Substitutions in a minibinder directed at the gliding motility lipoprotein GldH

The target is GldH from Flavobacteriales: MVKKCFLIFVLGVSVGSCDTSIELIFNELPNEGWPQDQWKTFSYKNRLADNETSLYWILRHDNYYPYANIFFIAELTTPKGLTQYDTLNYRLANADGSWLGAGMYLHELRLAYMERFLFEEPGNYLFRLRPAVRPNDSVVADSVLLGLHQIGLEIRTSPND

The starting design is a minibinder of 77 residues: MSEEEQYPIAIRIFKRVFKELVKEHGKQDAETLQKLFNEEVREQARKNFGSDAPLFKFNAKVYRDKEKQLRLHIEER

Co-folded model of the target and the binder:
Amino acid sequence: MVKKCFLIFVLGVSVGSCDTSIELIFNELPNEGWPQDQWKTFSYKNRLADNETSLYWILRHDNYYPYANIFFIAELTTPKGLTQYDTLNYRLANADGSWLGAGMYLHELRLAYMERFLFEEPGNYLFRLRPAVRPNDSVVADSVLLGLHQIGLEIRTSPND
Amino acid sequence: MSEEEQYPIAIRIFKRVFKELVKEHGKQDAETLQKLFNEEVREQARKNFGSDAPLFKFNAKVYRDKEKQLRLHIEER
Repeated sequence: MVKKCFLIFVLGVSVGSCDTSIELIFNELPNEGWPQDQWKTFSYKNRLADNETSLYWILRHDNYYPYANIFFIAELTTPKGLTQYDTLNYRLANADGSWLGAGMYLHELRLAYMERFLFEEPGNYLFRLRPAVRPNDSVVADSVLLGLHQIGLEIRTSPND
Repeated sequence: MSEEEQYPIAIRIFKRVFKELVKEHGKQDAETLQKLFNEEVREQARKNFGSDAPLFKFNAKVYRDKEKQLRLHIEER
């Protein structure tokens, strides 16, 4: 039977349940900071062909983060080994210096990565994220970003029109 | 779109509890974490709704992947 598994799955599930899901994956960031050469990995097993989703980065940072924005390089590798890269720039503070993120001591932002992303095939997808060199900073890759506590990937199956 | 516009409060409770568990108890095994998660989400639901009934619209699973990374999976029942 695994009847207990069937009871958990079948009794609560209609035809549409397998098409709607939220996956949330978090990485802790070191107290010493997030080095530019350190990728954080977020793997996702997609079970559906042509699965339309929304992808968000979740960032939690403290008051000591030194910049009003953050630059990332994001990498996506498909099950067939095709890789794409995105350079991302997210504001974390208003012009007056107040933080955009919700919270008093840790400020949390839900940052749009790909608001409509099609997982074309079933399989394992690998997302990676690392800090990018700031345009007006040194090109040396040994800098470390302080004040960042958690970085997460949220994958939501979108209700389609 | 803000999280409040996209998600019912039950899902926001699941996400909040999970994030705190990862921070506070990230070394525990997934079975233990699922039990802690279930206890805390029911407590938060009782505080927010007066009952944990709204949680039963969802199946929320805490688990580890092959690389031992903690994950939360939520789907409607």

The site consists mostly of strands. Binder L72 and I74, in strand 2, pair backbone to backbone with target L24 and I22. Helix 1 of the binder lies over target I22, L24 and F26, which are bordered by the charged R60, E108, R110 and E154. All structures and outcomes here come from computation, not from experiment.

The first round makes K19N in helix 1, where the lysine rests against target F26 and E108 and forms a salt bridge with the latter. This binder is predicted to be a weaker hit than the running best, the starting design. It cannot be placed reliably on the target, so its contacts are unknown. Asparagine is shorter and uncharged, but the cause of the loss remains open.

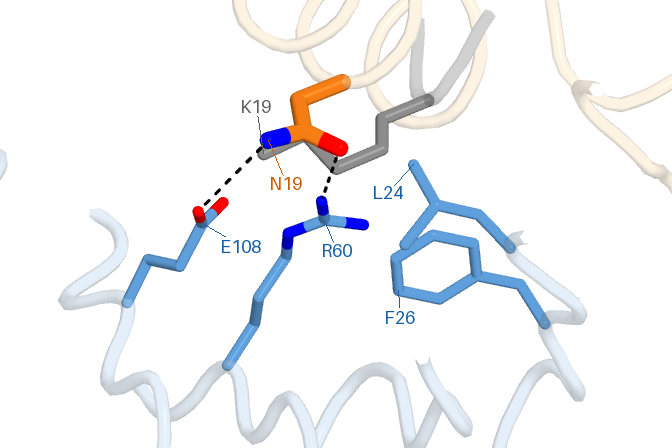
K19N beside target L24, F26, R60 and E108, with the old side chain gray, the new one orange and target residues blue. The close-ups each come from a single predicted structure, whose polar contacts are dashed; only those that persist from model to model count as bonds in the text.

Round two combines F18M+L72Y. Binder F18 leans on target L24 from the helix, while L72 pairs with its backbone. Predicted binding is greatly weakened relative to the running best. No dependable pose emerges, and either substitution could have disturbed the fit around target L24.

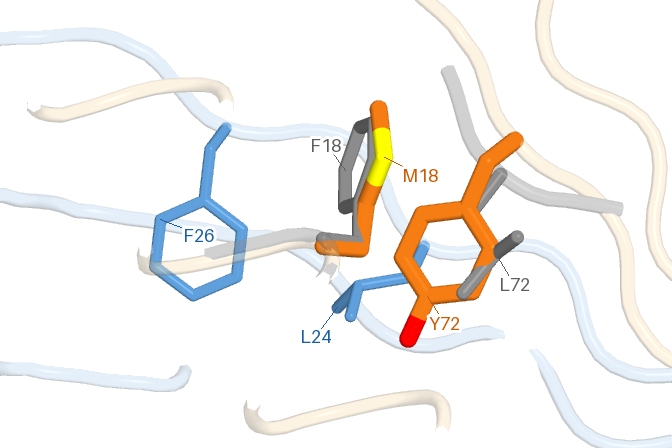
F18M+L72Y, laid onto the earlier pose, near target L24 and F26.

Round three tests L72R alone, at the same strand pairing with target L24. In its presence, modelled binding appears sharply diminished, and the binder's placement is uncertain. Arginine retains the backbone groups needed for pairing, which suggests that a long, charged side chain is poorly accommodated here.

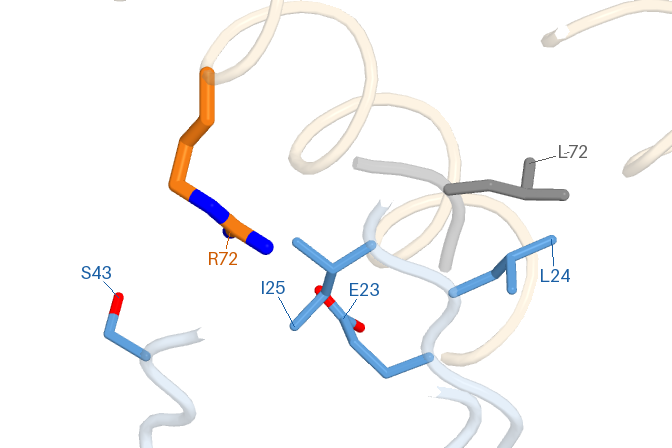
L72R, laid onto the earlier pose, with target E23, L24, I25 and S43.

Round four introduces K15W. This helix lysine forms a salt bridge with target E154 but also lies near the like charge of target R110. The predicted hold on the target is much looser. Without a trustworthy pose, one can only infer that the bulky, rigid indole fits badly against the target's strands.

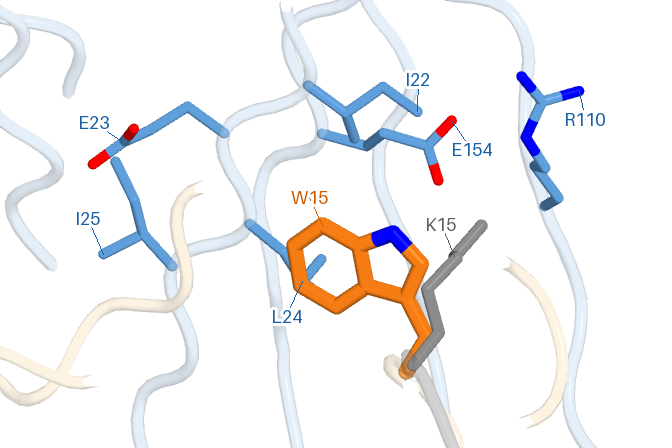
K15W, laid onto the earlier pose, among target I22, E23, L24, I25, R110 and E154.

Round five pairs K15E+R71Y, removing both the bridge to target E154 and a strand 2 arginine that bridges to target E23, lies against I25 and hydrogen-bonds to S43. The binder is expected to be a weaker hit than the running best. Its pose is unresolved. A glutamate beside target E154 may be repelled, although the tyrosine could equally be responsible.

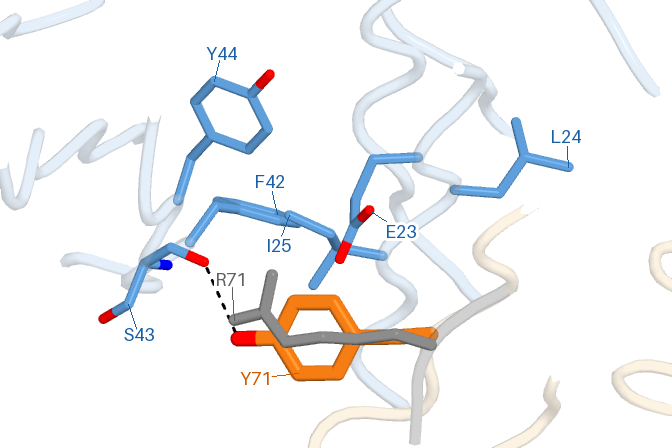
R71Y with target E23, L24, I25, F42, S43 and Y44.

In round six, Q6N+L72F shortens a helix glutamine that hydrogen-bonds to target Y56 and R110, and again alters the leucine paired with target L24. Computed binding is markedly weakened relative to the running best. The model offers no firm contacts. Crowding by a ring at binder position 72 would fit round two, but Q6N may contribute.

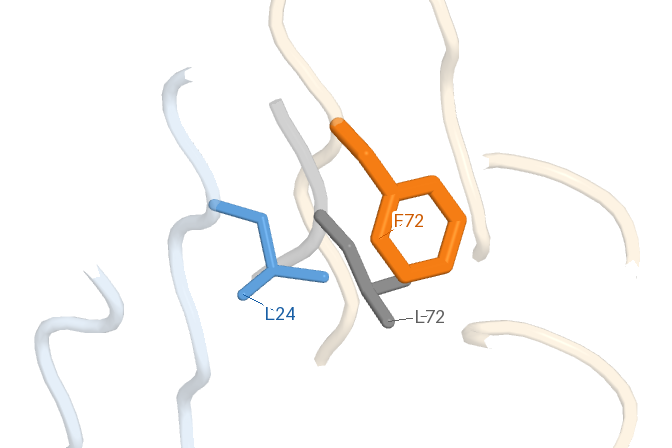
L72F next to target L24.

Round seven makes E67A+L72Y, joining a loop residue that only grazes target T41 to the strand residue opposite target L24. With these substitutions, predicted binding appears greatly diminished, and no convincing pose is found. Since the glutamate makes so little contact, suspicion falls on the tyrosine, though it is never tested alone.

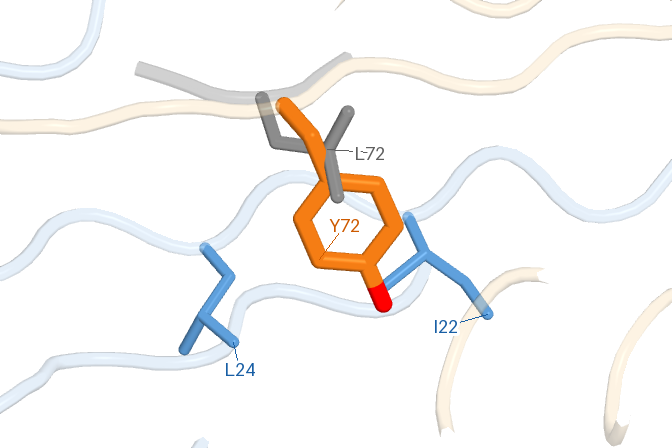
L72Y beside target I22 and L24.

Round eight turns to Y7L. The helix tyrosine sits against target I22, R110, E154 and R156, hydrogen-bonding to R110 and E154. The modelled hold on the target is looser. The new arrangement is uncertain, but leucine has neither the ring nor the hydroxyl that plausibly suit this charged patch.

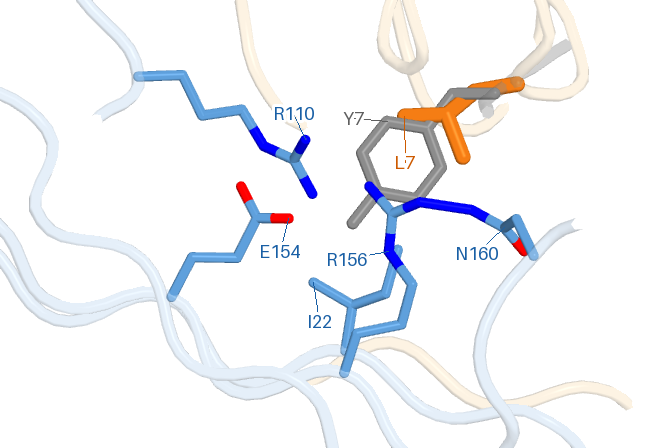
Y7L with target I22, R110, E154, R156 and N160.

Round nine combines Y7H+K15Q, replacing two binder residues that both contact target E154. The result is predicted to be a weaker hit than the running best. It has no reliable pose. Histidine reaches less far than tyrosine and glutamine cannot form a salt bridge, but their effects cannot be separated.

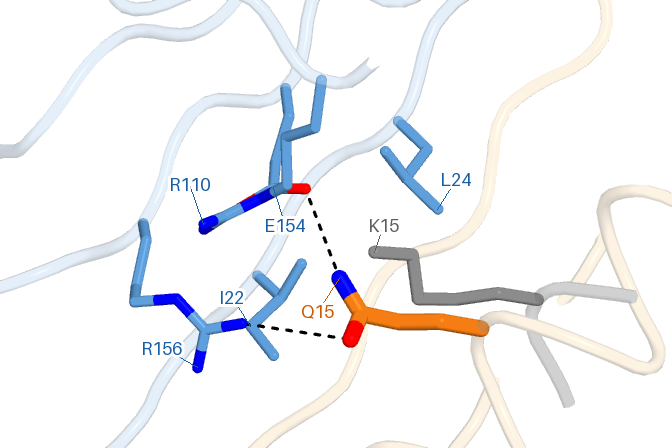
K15Q near target I22, L24, R110, E154 and R156.

Round ten makes Q69H in strand 2, where the glutamine lies on target I25 and hydrogen-bonds to N27 and the backbone of T41. Predicted binding is weakened relative to the running best. The pose is again doubtful, and a stiff imidazole may be unable to reach the partners of a flexible amide.

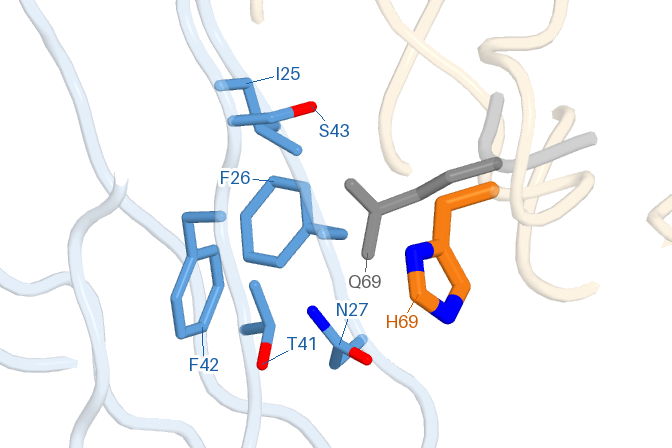
Q69H with target I25, F26, N27, T41, F42 and S43.

Round eleven, Q69M+L72D, changes that glutamine together with the leucine paired to target L24. In the presence of both, computed binding appears strongly diminished, with no credible placement. Methionine lacks the amide's hydrogen-bonding groups, while aspartate favors strands poorly and brings charge near a hydrophobic residue. Either could matter.

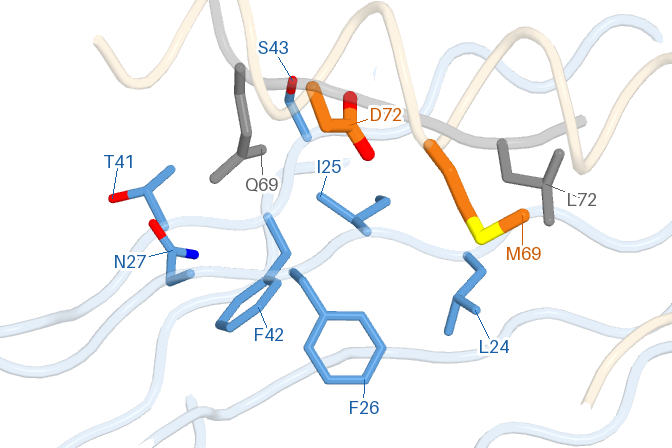
Q69M+L72D, laid onto the earlier pose, with target L24, I25, F26, N27, T41, F42 and S43.

Round twelve introduces K15G+R77H, affecting the lysine bridged to target E154 and a terminal arginine that just brushes target S17. The predicted hold is far looser, and the complex is poorly defined. Glycine is the likelier cause, since it leaves no side chain facing the target and can destabilize a helix, but it is not isolated.

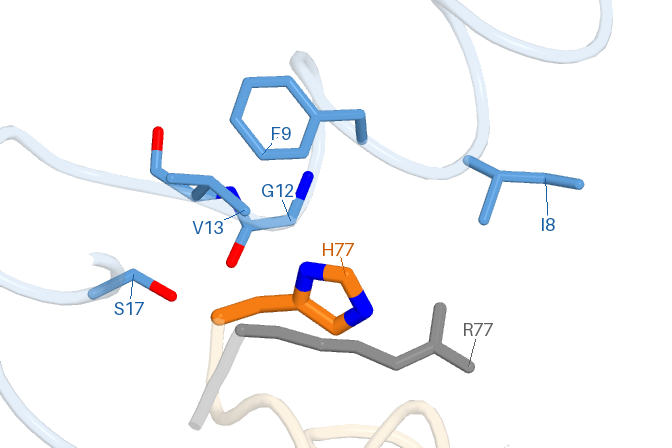
R77H, laid onto the earlier pose, near target I8, F9, G12, V13 and S17.

Round thirteen makes E67D, in the loop that skims target T41. This binder is predicted to be a hit comparable to the running best. The aspartate gains a hydrogen bond to target S43, while binder R71 loses its bridge to target E23. These changes may offset each other, and the starting design remains the running best.

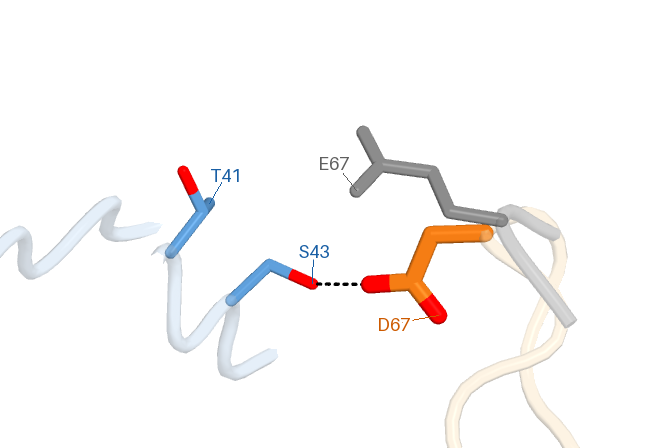
E67D beside target T41 and S43.

Round fourteen combines K15M+K23R in helix 1. Binder K15 lies between target E154 and R110, and binder K23 makes only glancing contact with target E28, H149 and Q150. Predicted binding is improved relative to the running best, and both substitutions are carried forward. M15 settles against target L24, exchanging mixed electrostatics for hydrophobic contact. R23 lies on target L106 and makes a backbone hydrogen bond with E28, though it approaches the like charge of R60. A slender, nonpolar side chain may suit position 15 in a way that tryptophan, glutamate, glutamine and glycine do not, but the credit belongs to the pair.

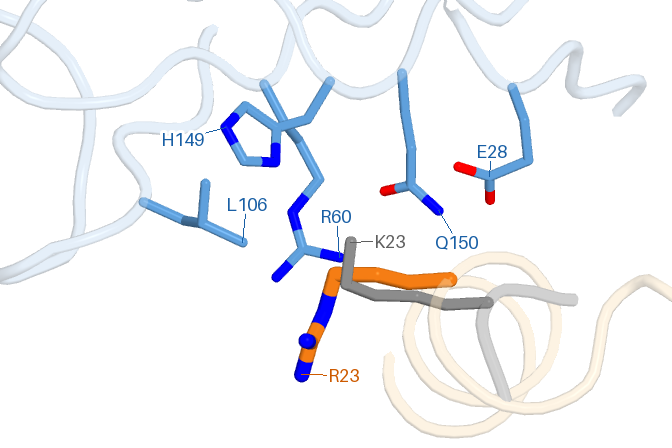
K23R with target E28, R60, L106, H149 and Q150.

Round fifteen adds R71L+L72M, replacing the arginine that contacts target E23, I25 and S43 and the leucine paired with target L24. In their presence, modelled binding appears diminished, and neither is kept. L71 rests on target E23 and I25 without the arginine's polar bonds, while M72 preserves the pairing and touches L24. Around target R110, binder M1 and Q6 lose hydrogen bonds, while E3 gains a salt bridge and Y7 gains packing. The contacts do not clearly explain the decline.

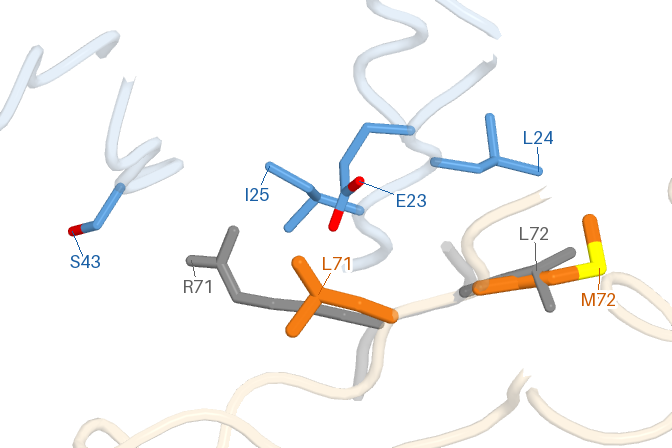
R71L+L72M with target E23, L24, I25 and S43.

Round sixteen tests E20D+R71V, changing the same arginine and a helix glutamate bridged to target R60. The predicted hold on the target is much tighter, and this becomes the running best. D20 retains the bridge, and V71 lies against target E23 and I25. Binder R23 gains a hydrogen bond to target H149 and sheds its unfavorable proximity to R60, although binder R16 now approaches that residue. Valine touches the same residues as leucine did, so its stronger preference for strands may be the difference. The gain could also come from D20, and round fifteen is complicated by L72M.

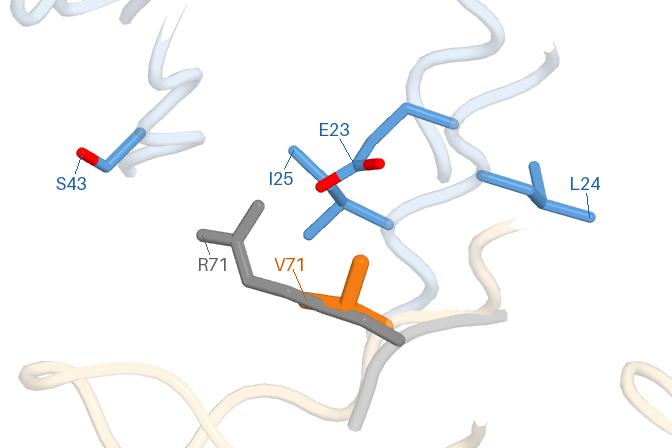
R71V with target E23, L24, I25 and S43.

Round seventeen makes K19G. In the running best, this lysine touches target L24, F26, R60 and E108, bridges to E108, and makes backbone hydrogen bonds with R60 and Q150. The binder is predicted to be a stronger hit than the running best, and the substitution is kept. G19 preserves the backbone bonds and gives up the rest. Binder E67 and Q69 now touch target S43, binder K66 nears the like charge of target K45, and binder E3, Q6 and Y7 lose interactions with target E108, R110 and I22, respectively. Removing the side chain may let the helix settle differently, as asparagine might not. That earlier substitution was made in another background, however, so the explanation is tentative.

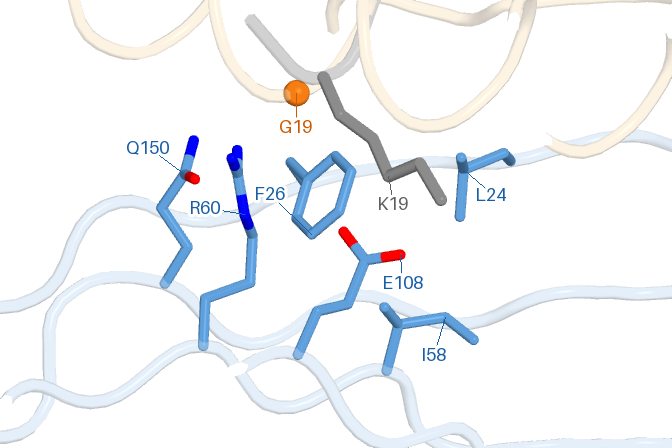
K19G with target L24, F26, I58, R60, E108 and Q150.

The best design overall carries K15M+K19G+E20D+K23R+R71V. It is predicted to bind far better than the start, through a confidently modelled interface, and its sequence is: MSEEEQYPIAIRIFMRVFGDLVREHGKQDAETLQKLFNEEVREQARKNFGSDAPLFKFNAKVYRDKEKQLVLHIEER

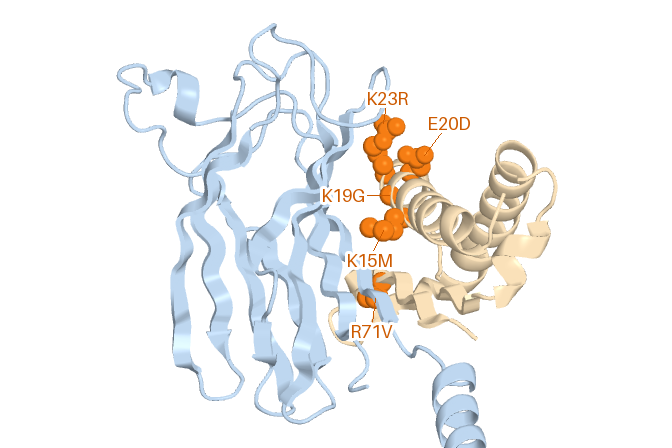
The final complex, with the target pale blue, the binder pale orange and side chains that differ from the start as orange spheres.

The predictions favor a binder that pairs a strand with target I22 and L24 and covers the adjacent hydrophobic surface with a helix. On the strand, they favor leucine at binder position 72, isoleucine retained at 74, a compact valine at 71 over target E23 and I25, and glutamine at 69. Binder Y63 and H73 supply hydrogen bonds to target E23. On the helix, nonpolar I11, M15, F18 and V22 cover target I22, L24, I58 and F26. Glycine at 19 leaves the backbone to bond with target R60 and Q150, an acid at 20 pairs with R60, and arginine at 23 reaches E28, L106 and Q150. The support for M15, D20, R23 and V71 comes only from paired substitutions.

The predictions argue most consistently against aromatic or charged residues at binder position 72. They also disfavor tryptophan at 15, histidine at 69 and, in the starting design, asparagine at 19 and leucine at 7. Salt bridges are not all worth preserving, since the best design gives up those to target E23, E108 and E154 while keeping the strand pairing and extending its nonpolar contact.